A binder for this site had to settle on a run of β-strands and an adjoining loop where greasy and aromatic side chains lay beside acidic ones. Covering nonpolar surface is generally favorable, but taking water away from a charged group is costly unless a partner replaces it. The target was an ABM domain-containing protein from Alphaproteobacteria, and the binder was a 125-residue nanobody. Every structure and outcome here was computed, and none was tested in the laboratory.

Target sequence: MIVRTWMAYAKPDNARAYRDHLTAHVIPKLQKLHGFEGLELCSAQRGDLVELLVISRWESMDAVKAFAGPKPERAVVEPGAQAVLEEFDDVVFHYEVALDAPGA

Starting nanobody: QVQLVETGGGLVQTGGSLRLSCKASGRTSSIKGMGWFRQAPGKERDFVAKIRFILNSTTYADSVKGRFTISRDNASNMVYLLMNNLKPEDTAVYYCAAAISLRSIGEIPSTYDYWGQGTQVTVSS

Predicted complex (target, then binder):
């Protein structure tokens, strides 16, 4: 299992707009892809901006490449997302899950 | 392709001040933040200060907080470290580093993408 992480910043009012964009446009497309295992959107207030962390889970790097193309470390950022973000990373980080301990 | 060059190091007495400069050149528009690190002989490269460009937000190691100031000239590709009230334990080679990812602007040296050659700061008693 591969965890794919991406970071961005938005003004507080636009953090909701970003969540709405993910819900309406990005997540439905991801749910149709083979090997997509889920997505979490995390947020934290950082001064006048909201730091956003998108964590997606994938069966394999092949599944990631089917979504992101042959250079999977490049971020896939739709124009609608760009319109509401103050800044976002052009690159993403991938992690292989080394331990997955369930809760009680 | 980013190049970083530190200047402003030297010999100073305890209680003195120095200002280090870091000039970035090349594809500098990709830089998301910068940091200062230092390495004393026989020690690992330690975090000193960082600045995240999007928020102009700064973070300092506890050992330098209140004495050192990191700043950025928005009109230039320059980042500074103003070091006041210097102590012998501040003696080290000081390095600037640049990150092209928001995730990389941290306190761990290995997360930074580009490094300068370093400048020696020596604080005599």
């Amino acid at each position: 299992m591969i965890v794919r992480t991406w970071m961005a910043y938005a003004k507080p009012d636009n953090a909701r707009a970003y969540r709405d964009h993910l819900t309406a446009h990005v997540i439905p497309k991801l749910q149709k892809l083979h090997g997509f295992e889920g997505l979490e959107l995390c947020s934290a207030q950082r001064g006048d901006l909201v730091e956003l962390l998108v964590i997606s889970r994938w069966e394999s790097m092949d599944a990631v490449k089917a979504f992101a193309g042959p250079k999977p470390e490049r971020a896939v950022v739709e124009p609608g997302a760009q319109a509401v973000l103050e800044e976002f990373d052009d690159v993403v980080f991938h992690y292989e899950v080394a331990l997955d301990a369930p809760g009680a | 392709q980013v190049q970083l060059v530190e200047t402003g190091g030297g010999l100073v007495q305890t209680g003195g001040s120095l200002r280090l400069s870091c000039k970035a050149s090349g594809r500098t528009s990709s830089i998301k933040g910068m940091g200062w690190f230092r390495q004393a002989p026989g020690k690992e490269r330690d975090f000193v200060a960082k600045i995240r460009f999007i928020l102009n937000s700064t973070t300092y190691a506890d050992s330098v907080k209140g004495r050192f100031t990191i700043s950025r000239d928005n009109a230039s590709n320059m980042v500074y470290l103003l070091m006041n009230n210097l102590k012998p334990e501040d003696t080290a080679v000081y390095y600037c580093a640049a990150a092209i990812s928001l995730r990389s602007i941290g306190e761990i040296p290995s997360t930074y993408d580009y490094w300068g050659q370093g400048t020696q700061v020596t604080v005599s008693s």

Residues are numbered sequentially along each chain, not by an antibody scheme. The starting design met the target through Lys32 in CDR1, Ile54 and Leu55 in CDR2, and Ser101, Leu102 and Arg103 in CDR3. Each variant made one substitution in the current lead, the best design up to that point, and was compared with it.

The first variant changed Arg103 to Asp. The arginine had hydrogen-bonded to the target's Thr5 and Tyr95 and lain against Met7 and Phe93. Predicted affinity fell sharply, and no reliable pose emerged. Aspartate probably lacked the reach and the donor groups for this job, and it brought negative charge toward the target's Asp89.

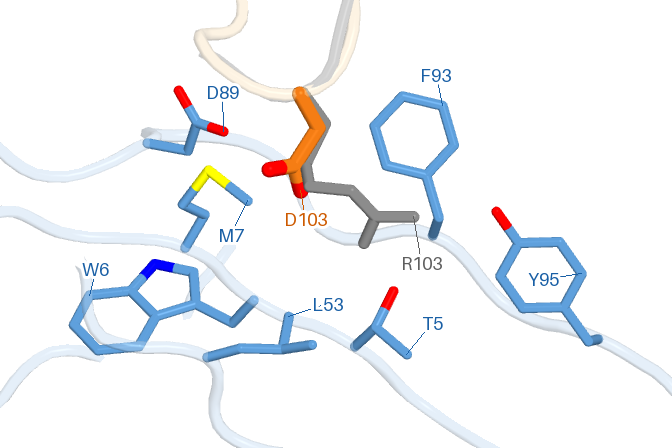
Arg103 to Asp, laid onto the earlier pose near Thr5, Met7, Phe93 and Tyr95, with the old side chain gray, the new one orange and target residues blue. The close-ups each come from a single predicted structure, whose polar contacts are dashed; the text follows the consensus of the predictions, so the two can differ.

In CDR2, Leu55 to Asn replaced a side chain that rested on the target's Tyr9, Arg46 and Leu49. The variant underperformed in silico and could not be placed with confidence. Asparagine is close to leucine in size, so its polar amide was the likely mismatch.

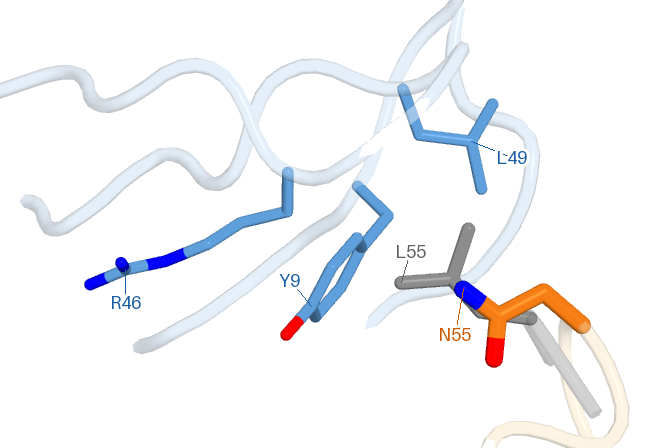
Leu55 to Asn, with the target's Tyr9, Arg46 and Leu49.

Leu102 to Phe altered a CDR3 residue that touched the target's Met7, Tyr9, Glu87, Phe88 and Asp89, with a backbone hydrogen bond to Asp89. Predicted binding was stronger, and this variant became the current lead. Phenylalanine kept all those contacts, while the binder's Arg103 gave up its bond to Tyr95, settled against Thr5 and bonded to that residue's backbone. The flat ring plausibly filled the space more completely.

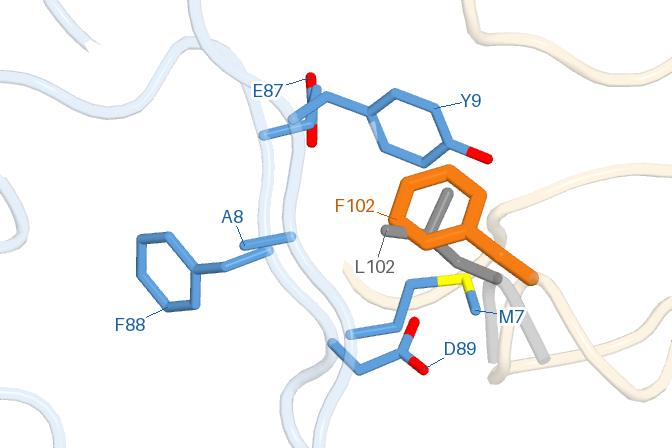
Leu102 to Phe among the target's Met7, Tyr9, Glu87, Phe88 and Asp89.

Next came Arg103 to Ser, at a residue now bonded to the target's Thr5 and lying along Met7 and Phe93. The predicted effect was strongly negative. Serine only grazed Asp89 and Phe93. Since it carries no charge, the result suggested that losing arginine was costly even without adding an acid.

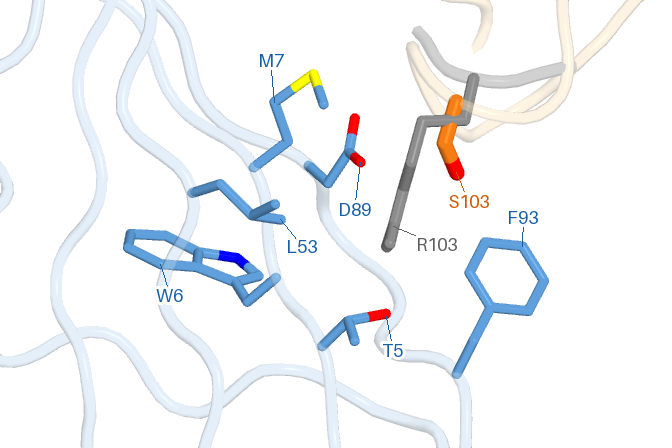
Arg103 to Ser, with the target's Thr5, Met7, Asp89 and Phe93.

Ser101 to Asp changed a CDR3 residue that hydrogen-bonded to the target's Asp89 and touched Phe93. This variant underperformed badly in silico, and its position on the target was uncertain. A larger, charged group next to Asp89 would be expected to bring both crowding and repulsion.

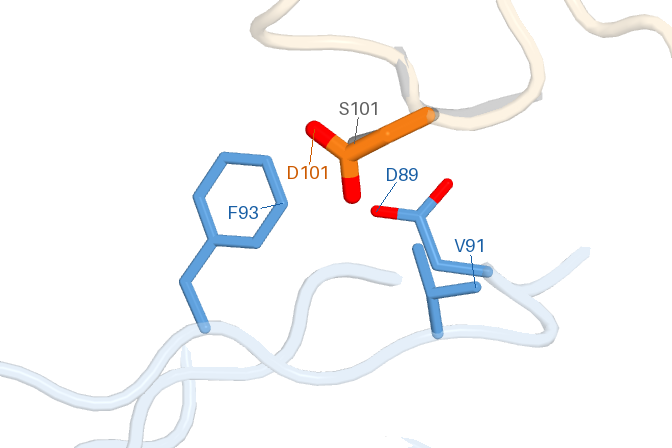
Ser101 to Asp near the target's Asp89, Val91 and Phe93.

Phe102 to Tyr added a hydroxyl to the ring lying among the target's Met7, Tyr9, Glu87, Phe88 and Asp89. Predicted affinity fell. Tyrosine hydrogen-bonded to Glu87, still touched Tyr9 and kept the backbone bond, but no longer packed against Met7, Phe88 or Asp89. Elsewhere in the binder, Lys32 gained a salt bridge to Asp90 and Leu55 left Arg46. The new polar contacts apparently did not repay the lost packing.

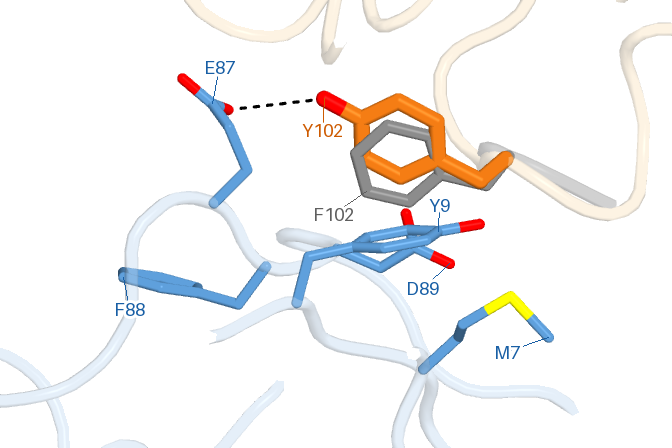
Phe102 to Tyr, with the target's Met7, Tyr9, Glu87, Phe88 and Asp89.

Ser104 to Gly removed a CDR3 side chain that only brushed the target's Phe93. Predicted binding was about the same, and the current lead stayed. Glycine made no lasting contact. The binder's Ser101 lost its bond to Asp89, and Arg103 traded its packing and backbone bond at Thr5 for a bond to Tyr95. The serine at 104 seemed to contribute little overall.

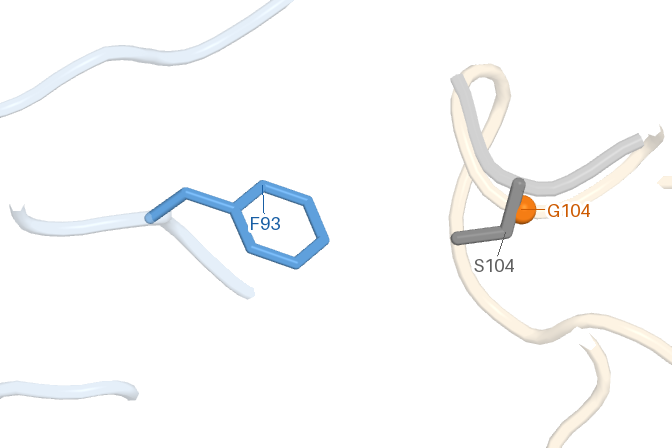
Ser104 to Gly beside the target's Phe93.

Back in CDR2, Ile54 to Ser replaced a residue touching the target's Tyr9, Leu49 and Glu87. The predicted effect was negative. Serine reached only Glu87, although the neighboring Leu55 gained contact with Tyr9. A small polar group probably covered this surface too poorly.

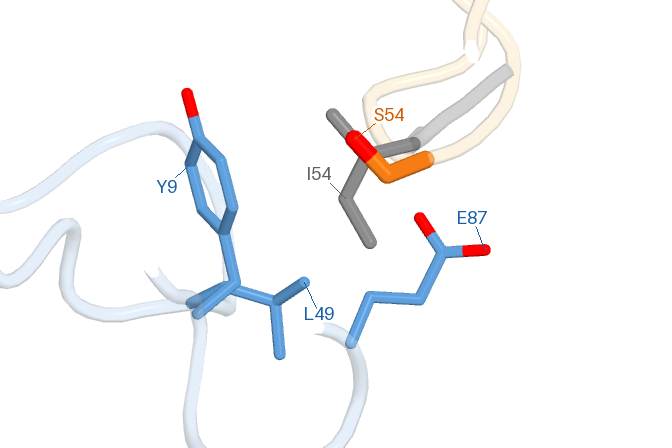
Ile54 to Ser, with the target's Tyr9, Leu49 and Glu87.

Ser101 to Ala took away the hydroxyl from the residue bonded to the target's Asp89 and adjoining Phe93. Predicted affinity was essentially unchanged, so the serine was retained. Alanine still touched Phe93 but made no bond to Asp89, and the binder's Arg103 loosened its contacts with Thr5 and Met7. The serine's hydrogen bond thus looked dispensable, perhaps because water could serve Asp89 equally well.

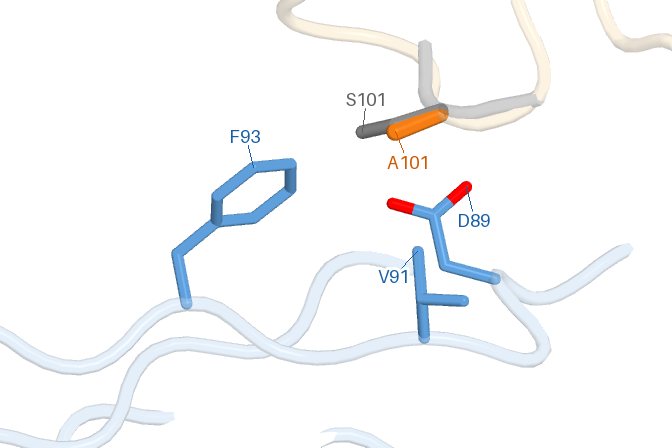
Ser101 to Ala near the target's Asp89, Val91 and Phe93.

Ile54 to Val trimmed one carbon from the side chain against the target's Tyr9, Leu49 and Glu87. The variant outperformed the current lead in silico and replaced it. Valine kept Tyr9 and Glu87 but not Leu49, while the binder's Leu55 gained contact with Tyr9 and its Arg52 lost a hydrogen bond to that tyrosine. These contacts did not clearly explain the gain, though a compact nonpolar group may have let the loop sit more comfortably.

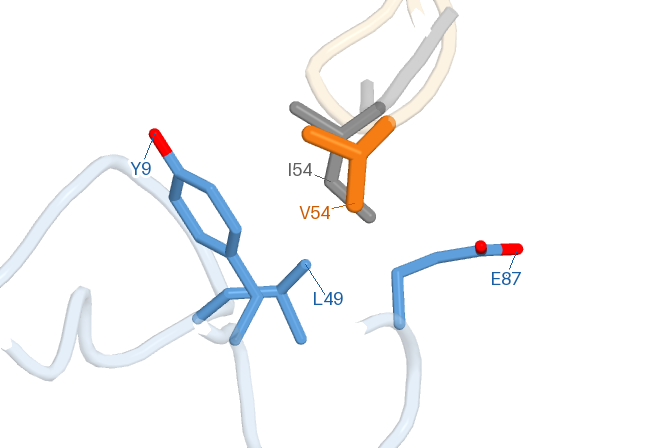
Ile54 to Val, with the target's Tyr9, Leu49 and Glu87.

Ser101 to Lys put a positive charge where serine had bonded to the target's Asp89 and touched Phe93. Predicted binding was much weaker, with no dependable pose. A salt bridge might have seemed likely, but both charges had now fared poorly here while alanine was tolerated. The simplest inference was that the position needed a small, uncharged residue.

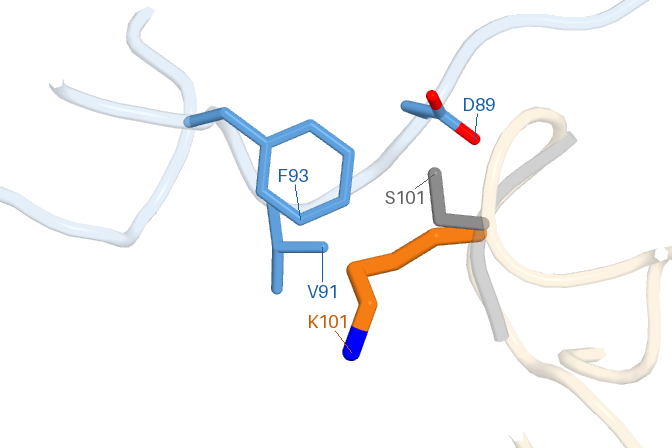
Ser101 to Lys near the target's Asp89, Val91 and Phe93.

Leu55 to Met exchanged the branched side chain on the target's Tyr9 and Arg46 for a flexible, unbranched one. Predicted affinity dropped. Methionine touched Arg46 and Leu49 but not Tyr9. The binder's Lys32 switched its salt bridge from Glu87 to Asp90, Phe102 lost Met7, and Arg52 regained its bond to Tyr9. Being nonpolar was apparently not enough, and leucine's shape may have helped align the wider interface.

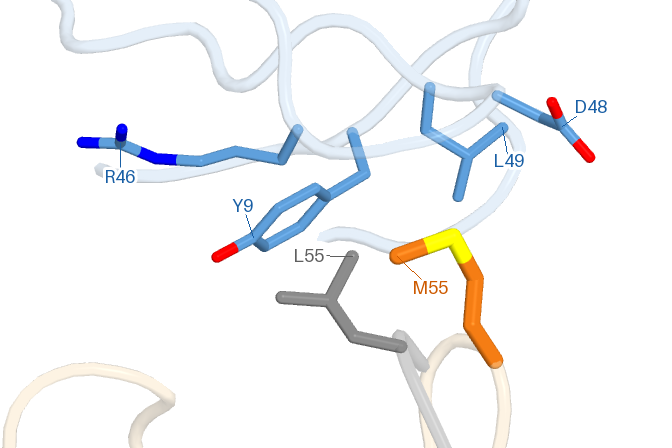
Leu55 to Met among the target's Tyr9, Arg46, Asp48 and Leu49.

Arg103 to Gly deleted the side chain that spanned the target's Thr5, Met7 and Phe93. The predicted effect was severely negative, and the complex had no trustworthy arrangement. Glycine could supply neither the packing nor the side-chain hydrogen bonds, and it may also have made CDR3 floppier.

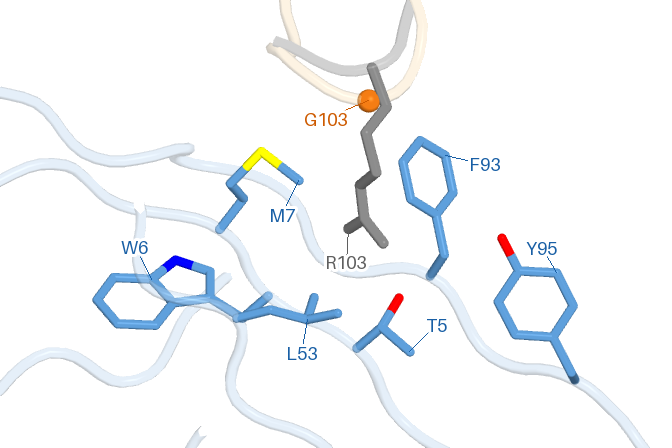
Arg103 to Gly, with the target's Thr5, Met7, Phe93 and Tyr95.

Phe102 to Trp enlarged the ring seated among the target's Met7, Tyr9, Glu87, Phe88 and Asp89. Predicted affinity fell steeply, and no convincing pose was found. Taken with the leucine and tyrosine results, this suggested a space that a plain phenyl ring filled, with little allowance for anything larger.

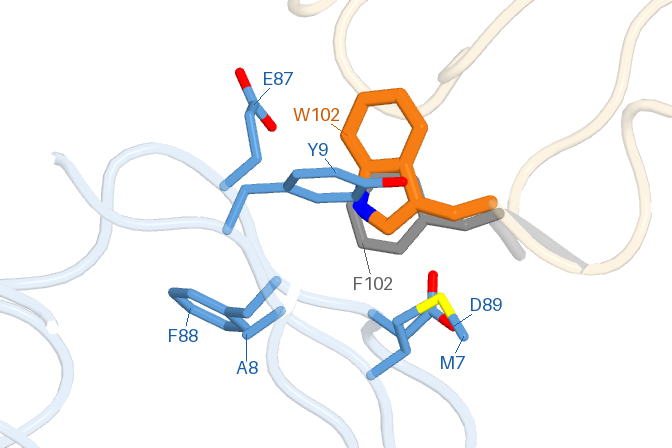
Phe102 to Trp among the target's Met7, Tyr9, Glu87, Phe88 and Asp89.

In CDR1, Lys32 to Trp replaced a residue that formed a salt bridge with the target's Glu87 and a hydrogen bond to the backbone of Phe88. The variant underperformed by a wide margin in silico and lacked a well-defined pose. Tryptophan removed the charge and added bulk at once, so either could have been responsible.

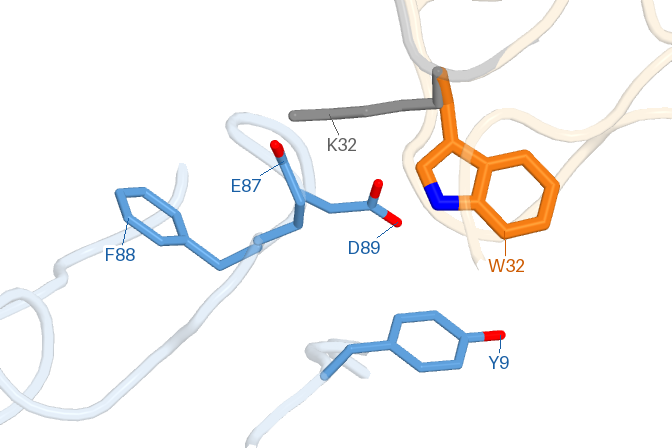
Lys32 to Trp, laid onto the earlier pose near the target's Glu87, Phe88 and Asp89.

Leu55 to Tyr placed an aromatic ring where leucine had met the target's Tyr9 and Arg46. Predicted binding weakened. The new tyrosine touched only Tyr9, so its rigid ring presumably could not fit against both neighbors as leucine had.

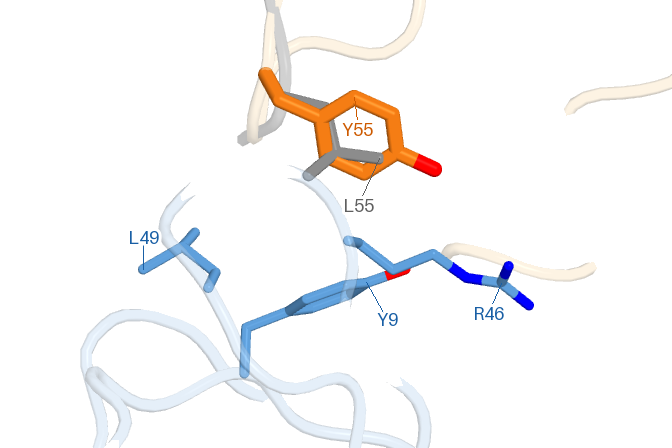
Leu55 to Tyr, with the target's Tyr9, Arg46 and Leu49.

Val54 to Phe enlarged the residue resting on the target's Tyr9 and Glu87. Here the predicted effect was negative. Phenylalanine kept both contacts and added Leu49 and Glu86, but the binder's Leu55 lost Arg46. The ring may have displaced its neighbor or screened the glutamates from water, and touching more of the target did not amount to a better fit.

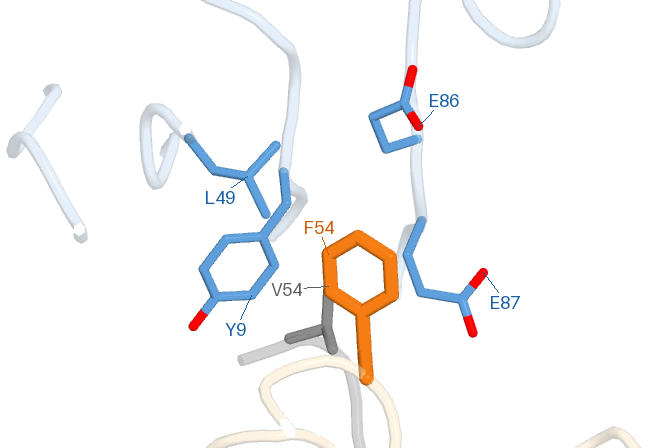
Val54 to Phe among the target's Tyr9, Leu49, Glu86 and Glu87.

Arg103 to Ile put a purely nonpolar group in place of the residue that bonded to the target's Thr5 and lay on Met7 and Phe93. Predicted affinity fell heavily. Isoleucine retained only Phe93. Alongside the aspartate, serine and glycine variants, this implied a need for arginine's combination of long reach and a hydrogen-bonding tip.

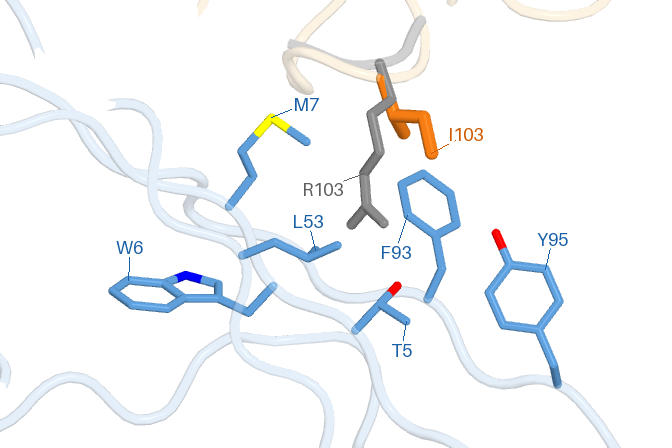
Arg103 to Ile, with the target's Thr5, Met7, Phe93 and Tyr95.

Arg52 to Met changed a CDR2 residue that had no persistent target contact in the current lead, although it had earlier bonded to Tyr9. Predicted affinity rose, and the substitution was kept. Methionine packed against the target's Tyr9, probably turning a poorly used charged position into useful nonpolar contact.

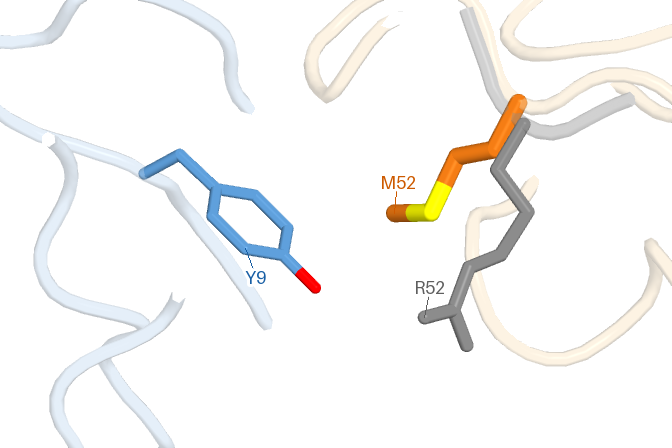
Arg52 to Met beside the target's Tyr9.

That variant was the best design overall. It carried Leu102 to Phe, Ile54 to Val and Arg52 to Met, had a confidently modelled interface, and far outperformed the starting nanobody in silico.

Final nanobody: QVQLVETGGGLVQTGGSLRLSCKASGRTSSIKGMGWFRQAPGKERDFVAKIMFVLNSTTYADSVKGRFTISRDNASNMVYLLMNNLKPEDTAVYYCAAAISFRSIGEIPSTYDYWGQGTQVTVSS

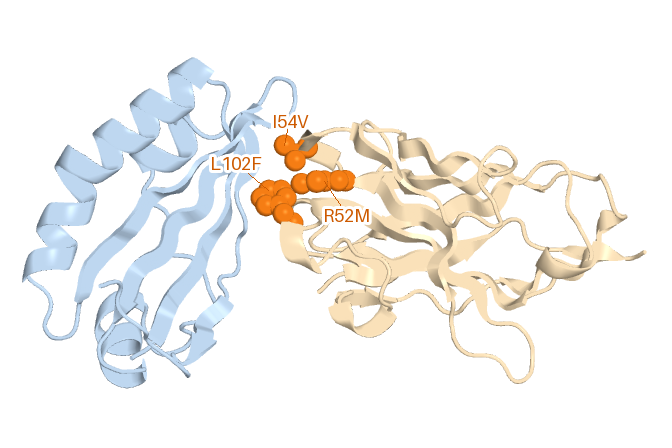
The final complex, with the target pale blue, the binder pale orange and the side chains that differ from the start shown as orange spheres.

The predictions favored a binder anchored by two adjacent CDR3 residues. Position 102 did best with phenylalanine, packed among the target's Met7, Tyr9, Glu87, Phe88 and Asp89 and bonded to Asp89 through its backbone. Position 103 called for arginine, lying across Met7 and Phe93 to bond with Thr5. In CDR1, lysine at 32 supplied a partner for the target's Glu87 and the Phe88 backbone, though only one alternative was tried. In CDR2, the preference was for nonpolar, nonaromatic side chains around the target's Tyr9: methionine at 52, valine at 54 and leucine at 55, the last also reaching Arg46 and Leu49. Position 101 accepted serine or alanine, and 104 serine or glycine.

The predictions disfavored shorter side chains at 103, tyrosine or tryptophan at 102, larger charged residues at 101, tryptophan at 32, small polar or aromatic groups at 54 and 55, and methionine at 55. Across the site, they favored side chains that matched the available space over those that merely added bulk or another hydrogen bond.